# Side-chain changes in a minibinder against a DUF1905 protein

The target was a DUF1905 domain-containing protein from Bacteroidota.

Target sequence: MDIPLVDRECLLEKTPGKGGWTYTVIPEVPQDKHTPFGWVKVRGSIDGVEFKKHHLMPMGTGQLGLSVRAEIRKKIKKQAGDYAHVILYLDNEPLDVPEELLLCLQSEPDALQFFNSLHENEQHNYVKWIYSAKTDETKVDRIAKALDRLTQKLKCNDKG

Starting minibinder: MSEEEREEERVRRMRRRRRRLARIVERAIREVERRLEETDDEEEGEYLSMILYDLKNMLKALSQ

Modelled complex:
């Protein structure tokens, strides 16, 4: 039995400039010190269009925003300046690999190969360890250490 | 090896790791910026801009 975090009309906004994205601010979910890169996974719907495994994004103002990608905007026929009915829940499913980590792994072929060879629970051990960091500095230190450990074919909790 | 020597080695290793990651992130930023300037696709532009934001935050953290 789930009670939604958000169940209201939300204003769609767009960041300025080329390549801006459409978003809505979600003040109900404060930026958590334990998830500094917006590692707050959500699921729910926007005007009845369901989604899972989305992340709330830091907007640089101390608030988190929900990205509303073009594929959803086309389905609901709305754009920045419009209101959409947003229903959000926390998503307690296992974490996906954040894109910034994946890009770092892609630059280190041996690390990527070993990471992909790991059982899912070991992949999640690395991701959870990295993203449980309380500060951005600790998080990037953990990413840097993880790349080195993965190149050495070490599981997250291996001594080495 | 003394405890002080072990700690000094750990600090040097982490500094090397951070420098390596910074170079990786800088290259990723340049590639994403290039793709963003070249794309005519609004969806790709939005995606690339979100990734670029995250990468720049990583680089900022690595510069401290």
């Amino acid at each position: 039995m789930d009670i939604p975090l958000v169940d209201r009309e939300c204003l769609l906004e767009k960041t300025p400039g080329k390549g801006g994205w459409t978003y809505t601010v979600i003040p109900e979910v404060p930026q958590d010190k334990h998830t500094p890169f917006g590692w707050v996974k959500v699921r729910g719907s926007i005007d009845g269009v369901e989604f899972k495994k989305h992340h709330l994004m830091p907007m640089g103002t101390g608030q988190l925003g929900l990205s509303v990608r073009a594929e959803i905007r086309k389905k609901i026929k709305k754009q920045a300046g419009d209101y959409a009915h947003v229903i959000l829940y926390l998503d307690n499913e296992p974490l996906d690999v954040p894109e910034e980590l994946l890009l770092c792994l892609q630059s280190e072929p041996d690390a990527l190969q070993f990471f992909n060879s790991l059982h899912e629970n070991e992949q999640h051990n690395y991701v959870k360890w990295i993203y449980s960091a309380k500060t951005d500095e600790t998080k990037v230190d953990r990413i840097a250490k993880a790349l080195d450990r993965l190149t050495q074919k070490l599981k997250c909790n291996d001594k080495g | 090896m003394s405890e002080e020597e072990r700690e000094e080695e750990r600090v040097r290793r982490m500094r090397r790791r951070r420098r390596r990651l910074a170079r990786i992130v800088e290259r990723a930023i340049r590639e994403v910026e290039r793709r963003l300037e070249e794309t005519d696709d609004e969806e790709e532009g939005e995606y690339l801009s979100m990734i670029l934001y995250d990468l720049k935050n990583m680089l900022k953290a690595l510069s401290q």

All structures and binding effects reported here are computed estimates and would need testing in the laboratory.

## 1. Positions 46 and 54

E46->Q/D54->T gave much stronger predicted binding than the starting design and became the current lead. Both changes lay in the binder's second helix. D54 had sat near the like charge of target E100, whereas neutral T54 packed against E100 and F37 and hydrogen-bonded to W39. Q46 kept its contact with target W21 and exchanged a salt bridge to R73 for a hydrogen bond to S67. Relief of charge repulsion was a plausible contributor, although neither change was tested alone.

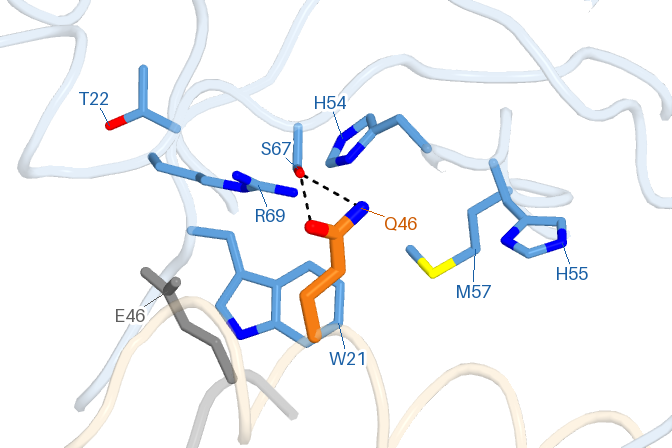
E46->Q near target W21, M57, S67 and R69, with the old side chain in gray, the new one in orange and target residues in blue. Here and below, any dashes link polar atoms that lie close in one sampled model; only those that persist from model to model count as bonds in the text.

## 2. Positions 20, 42 and 57

R20->E/E42->M/N57->D was less likely to bind than the current lead, by the model, and was dropped. Binder residue 20 lost a marginal contact with target E108, and M42 could not keep the salt bridge to target R73. D57 gave up packing on target F37 and put a negative charge near D136. The lost ion pair and the new repulsion may both have mattered.

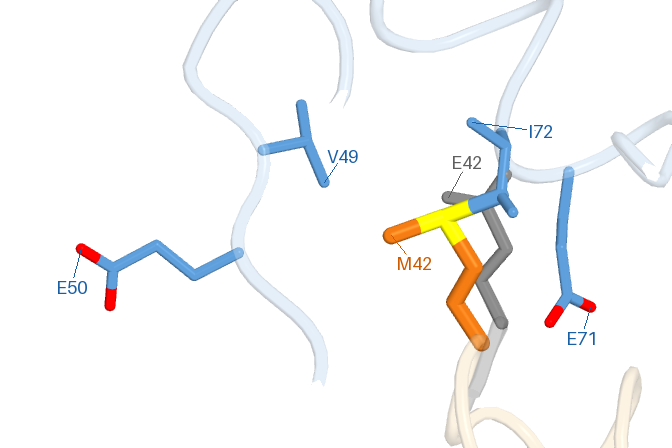
E42->M with target E50, E71 and I72, the old binder superimposed on the new pose.

## 3. Positions 18 and 57

Predicted binding was weaker for R18->L/N57->Q, so the lead was retained. In the first helix, L18 packed against target D141, which arginine had only grazed, but leucine offers an acid no complementary charge. Q57 made only faint contact with target F37 and D136, whereas N57 had packed on F37. Binder E43 also lost its salt bridge to target R69.

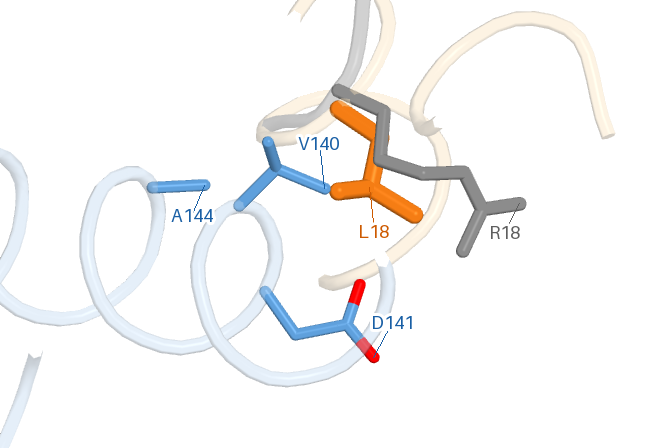
R18->L beside target V140, D141 and A144.

## 4. Positions 24 and 46

I24->L/Q46->E was expected to reduce affinity sharply and was set aside. In the lead, I24 rested on target C104, S107 and E108, while Q46 touched target W21 and hydrogen-bonded to S67. The mutant had no reliable binding geometry, so its contacts could not explain the result. The starting design had docked with E46, which cast some suspicion on the differently branched leucine, but the changes were not separated.

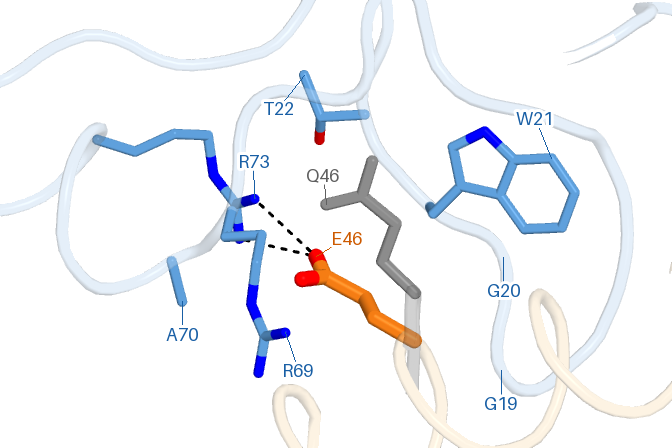
Q46->E near target W21, T22, R69 and R73.

## 5. Positions 17 and 61

By the model, R17->E/A61->G was far less likely to bind, and it was not kept. R17 had contacted target K145 and formed a salt bridge with D148, and A61 had fitted against target D136, E137 and V140. The mutant could not be placed on the target with confidence. Glutamate might have repelled D148, and glycine might have removed packing and loosened the second helix.

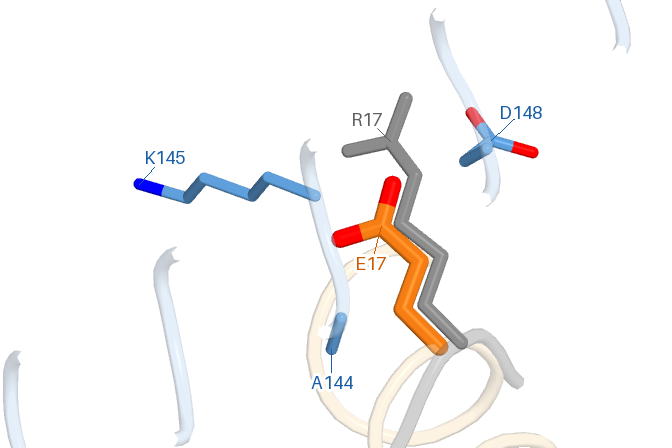
R17->E with target A144, K145 and D148.

## 6. Positions 51 and 54

I51->L/T54->I strengthened predicted binding and became the current lead. I51 had packed only on target E99, but L51 also reached E100 and L103. I54 replaced the threonine's hydrogen bond to target W39 with packing on that residue, while staying against F37 and E100. The pair appeared to fit the aromatic rings and the aliphatic parts of the glutamates more fully.

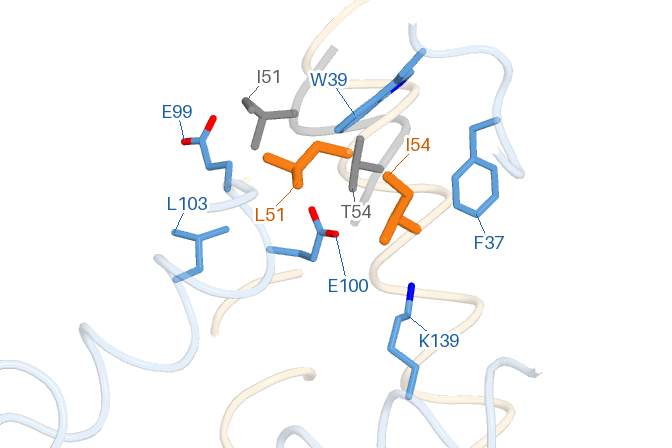
I51->L/T54->I among target F37, W39, E99, E100 and L103.

## 7. Positions 20 and 32

R20->K/V32->R was expected to reduce affinity, and the lead stayed in place. K20 preserved the salt bridge to target E108, and R32 packed on target L103, which valine had scarcely reached. Binder I24, however, lost contact with target C104. That loss, or a charge beside a hydrophobic side chain, may have been costly, but the contacts gave no clear answer.

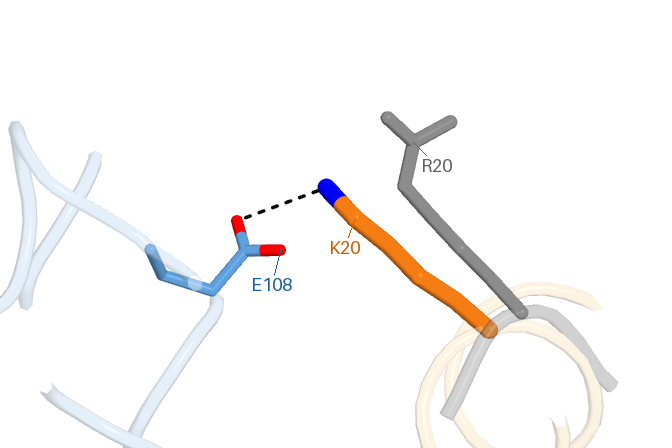
R20->K beside target E108, the old binder superimposed on the new pose.

## 8. Positions 21 and 43

Predicted binding was much weaker with L21->F/E43->I, which was discarded. F21 kept the leucine's contacts with target C104, V140, I143 and A144 and added L147. I43 lost the salt bridge to target R69 and lay against M57 and S67 instead. Binder Q46, M50 and I54 lost packing on target W21, M57 and W39, respectively. The larger ring or the missing ion pair may have unseated the second helix.

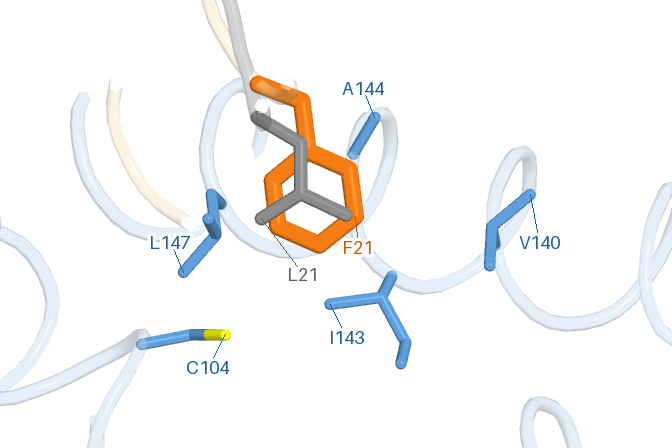
L21->F among target C104, V140, I143, A144 and L147.

## 9. Positions 47 and 63

Y47->H/S63->N left predicted binding essentially unchanged and was not adopted. Like tyrosine, H47 packed against and hydrogen-bonded to target E99, although the smaller ring no longer reached W39. Binder residue 63 had no persistent target contact in either form, and binder E43 came near the like charge of target E71. Either polar ring seemed adequate as a partner for E99.

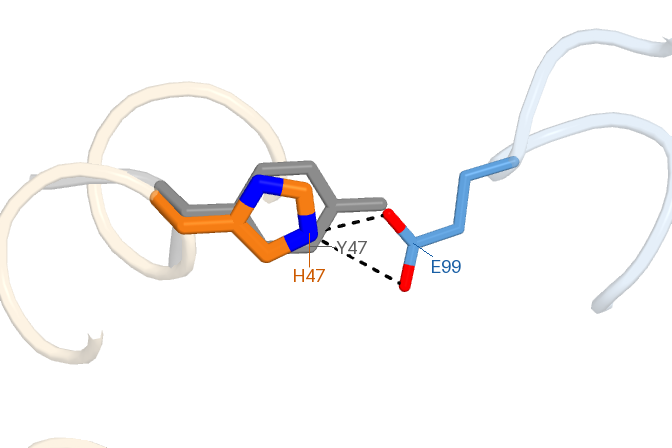
Y47->H beside target E99, the old binder superimposed on the new pose.

## 10. Positions 43 and 54

The model rated E43->K/I54->F less likely to bind, so neither change was carried forward. K43 lost the salt bridge to the now like-charged target R69 and found no stable partner. F54 left target F37 and W39 and only brushed E100. The binder shifted, with V32 meeting target F37 and Q46 leaving target W21. Either the charge reversal or the bulky ring could have displaced it.

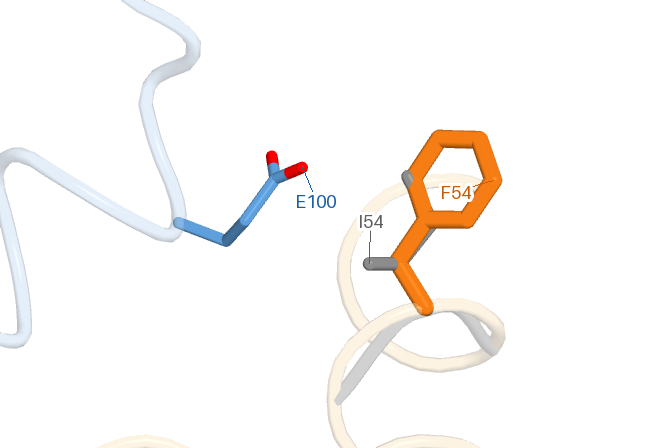
I54->F near target E100, the old binder superimposed on the new pose.

## 11. Positions 27 and 53

R27->Q/Y53->F weakened predicted binding and was dropped. Q27 lost the arginine's slight contact with target S107. F53 packed on target F37, whereas Y53 had made no lasting contact in the lead. These small differences did not account for the outcome.

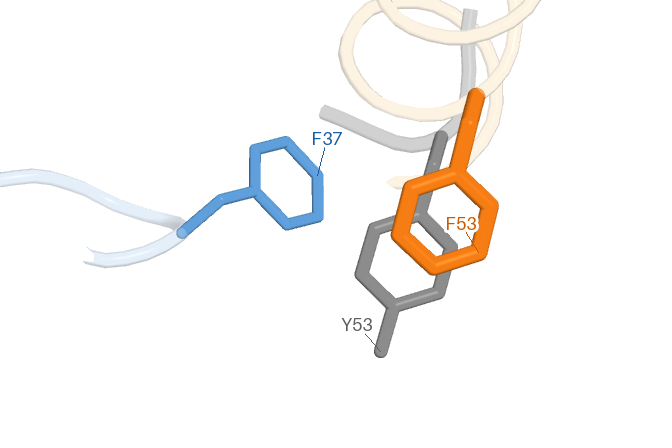
Y53->F beside target F37.

## 12. Positions 5, 47 and 57

E5->Q/Y47->H/N57->R was expected to enhance affinity and became the current lead. N57 had only just reached target F37, but the longer R57 packed against it and formed a salt bridge with D136. H47 again kept the hydrogen bond to target E99 while losing W39, and binder residue 5 stayed clear of the target. Since Y47->H had appeared neutral in mutant 9, R57 was the likeliest contributor, though it was not isolated.

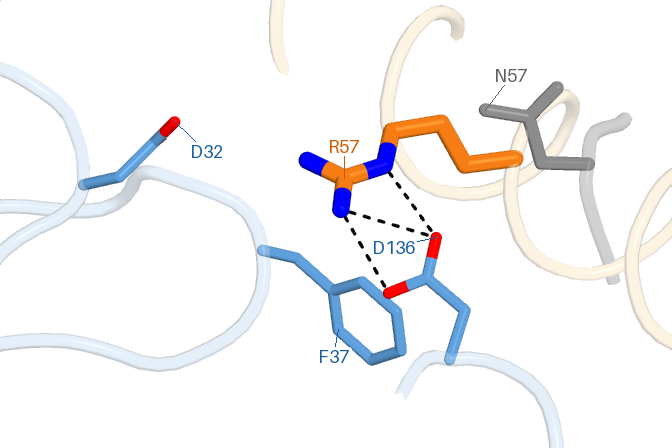
N57->R with target D32, F37 and D136.

## 13. Positions 25 and 46

With V25->S/Q46->M, predicted binding was weaker, and the lead was kept. S25 lost the valine's light contact with target C104. M46 extended the glutamine's packing from target W21 to M57 and S67. In the first helix, R13 and M14 gained target contacts, but L21 came away from target V140 and I143. Loosening of that hydrophobic patch may have outweighed the additions.

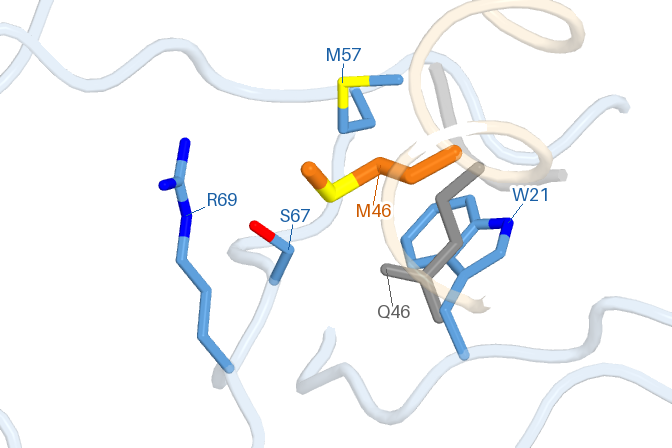
Q46->M with target W21, M57, S67 and R69, the old binder superimposed on the new pose.

## 14. Positions 21, 42 and 51

L21->E/E42->V/L51->V was expected to reduce affinity greatly and was not retained. E21 left target C104, I143 and A144 and lay near the like charge of D141. V42 lost contact with target W21, and the shorter V51 no longer reached target L103. The binder moved, taking R17 off target A144, K145 and D148. A charge at a hydrophobic site was a probable cause, although the accompanying changes also removed packing.

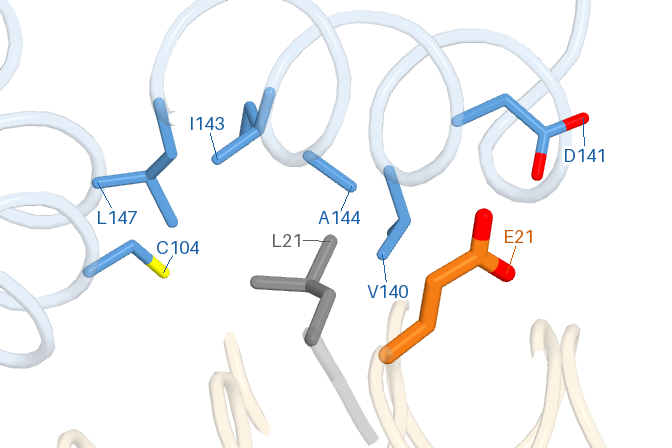
L21->E near target C104, V140, D141, I143 and A144.

## 15. Positions 51 and 54

L51->Q/I54->Y was much less likely to bind, by the model, and the lead stood. Q51 hydrogen-bonded to target E99 and still touched L103, but lost packing on E100. Y54 hydrogen-bonded to the backbone of target F37 and reached G38 and P58, but left W39. The new polar contacts apparently could not replace a close aliphatic fit. As in mutant 10, an aromatic residue at 54 coincided with loss of the W39 contact.

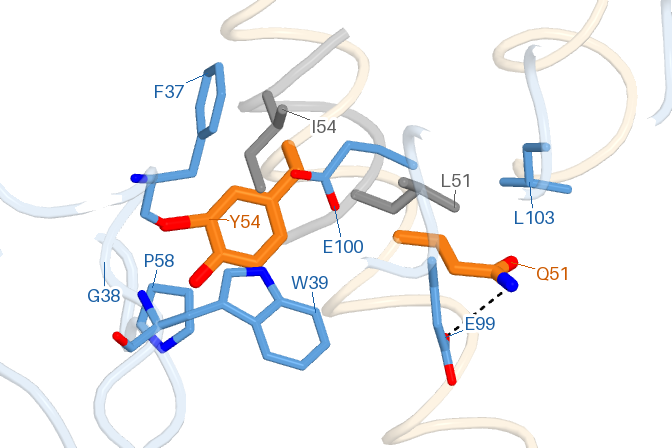
L51->Q/I54->Y among target F37, W39, P58, E99, E100 and L103.

## 16. Positions 17 and 28

Predicted binding was stronger for R17->W/A28->L, which became the current lead. W17 gave up target A144 and K145 to lie across E108, L147, D148 and T151, hydrogen-bonding to D148. Binder R13 took over the salt bridge to that aspartate, and M14 picked up target A144. L28 packed on target L103, which alanine had hardly touched. Broader nonpolar coverage probably outweighed small losses, such as binder L21 leaving target V140.

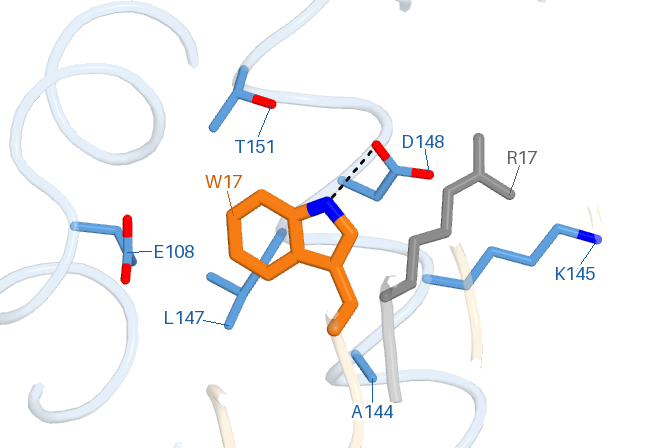
R17->W with target E108, A144, K145, L147, D148 and T151.

## Final design

Mutant 16 was the best design overall, with a confidently modelled interface and much stronger predicted binding than the start. It carried E5->Q/R17->W/A28->L/E46->Q/Y47->H/I51->L/D54->I/N57->R.

Final sequence: MSEEQREEERVRRMRRWRRRLARIVERLIREVERRLEETDDEEEGQHLSMLLYILKRMLKALSQ

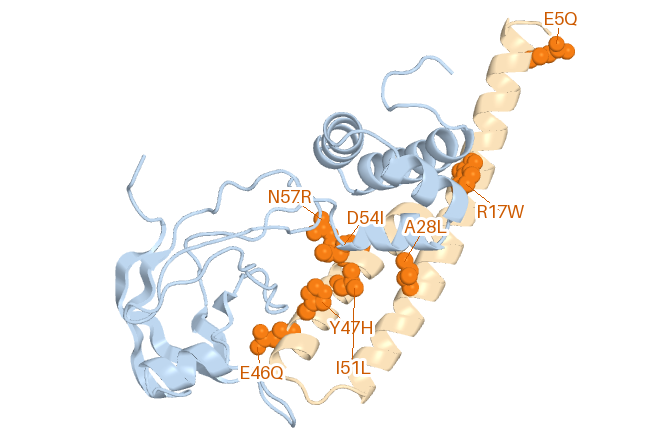
The whole final complex, with the target in pale blue, the binder in pale orange and side chains that differ from the start as orange spheres.

## What the predictions favored

Because changes were always combined, these preferences are inferences. On the binder's first helix, the predictions favored aliphatic residues over the target's helical patch: L21 on C104, I143 and A144, I24 on C104 and S107, and L28 on L103. Beside them, W17 supplied a broad ring for target L147 and a hydrogen bond to D148. On the second helix, L51 suited target E99, E100 and L103, and I54 fitted F37 and W39, while binder M58, A61 and L62 covered target V140.

Around this core, the favored designs paired binder R13, R18, R20 and R57 with target D148, D141, E108 and D136, respectively. They also kept binder acids at 42 and 43 near target R73 and R69, a neutral Q46 at target W21 and S67, and a hydrogen-bonding ring at 47 for target E99.

The predictions argued against acids at binder positions 17, 20, 21, 54 and 57, all close to target carboxylates. They also disfavored mutants with aromatic rings at 21 or 54, a shorter or polar residue at 51, or no glutamate at 42 or 43. Added contacts were often accompanied by weaker predicted binding when existing hydrophobic packing was lost.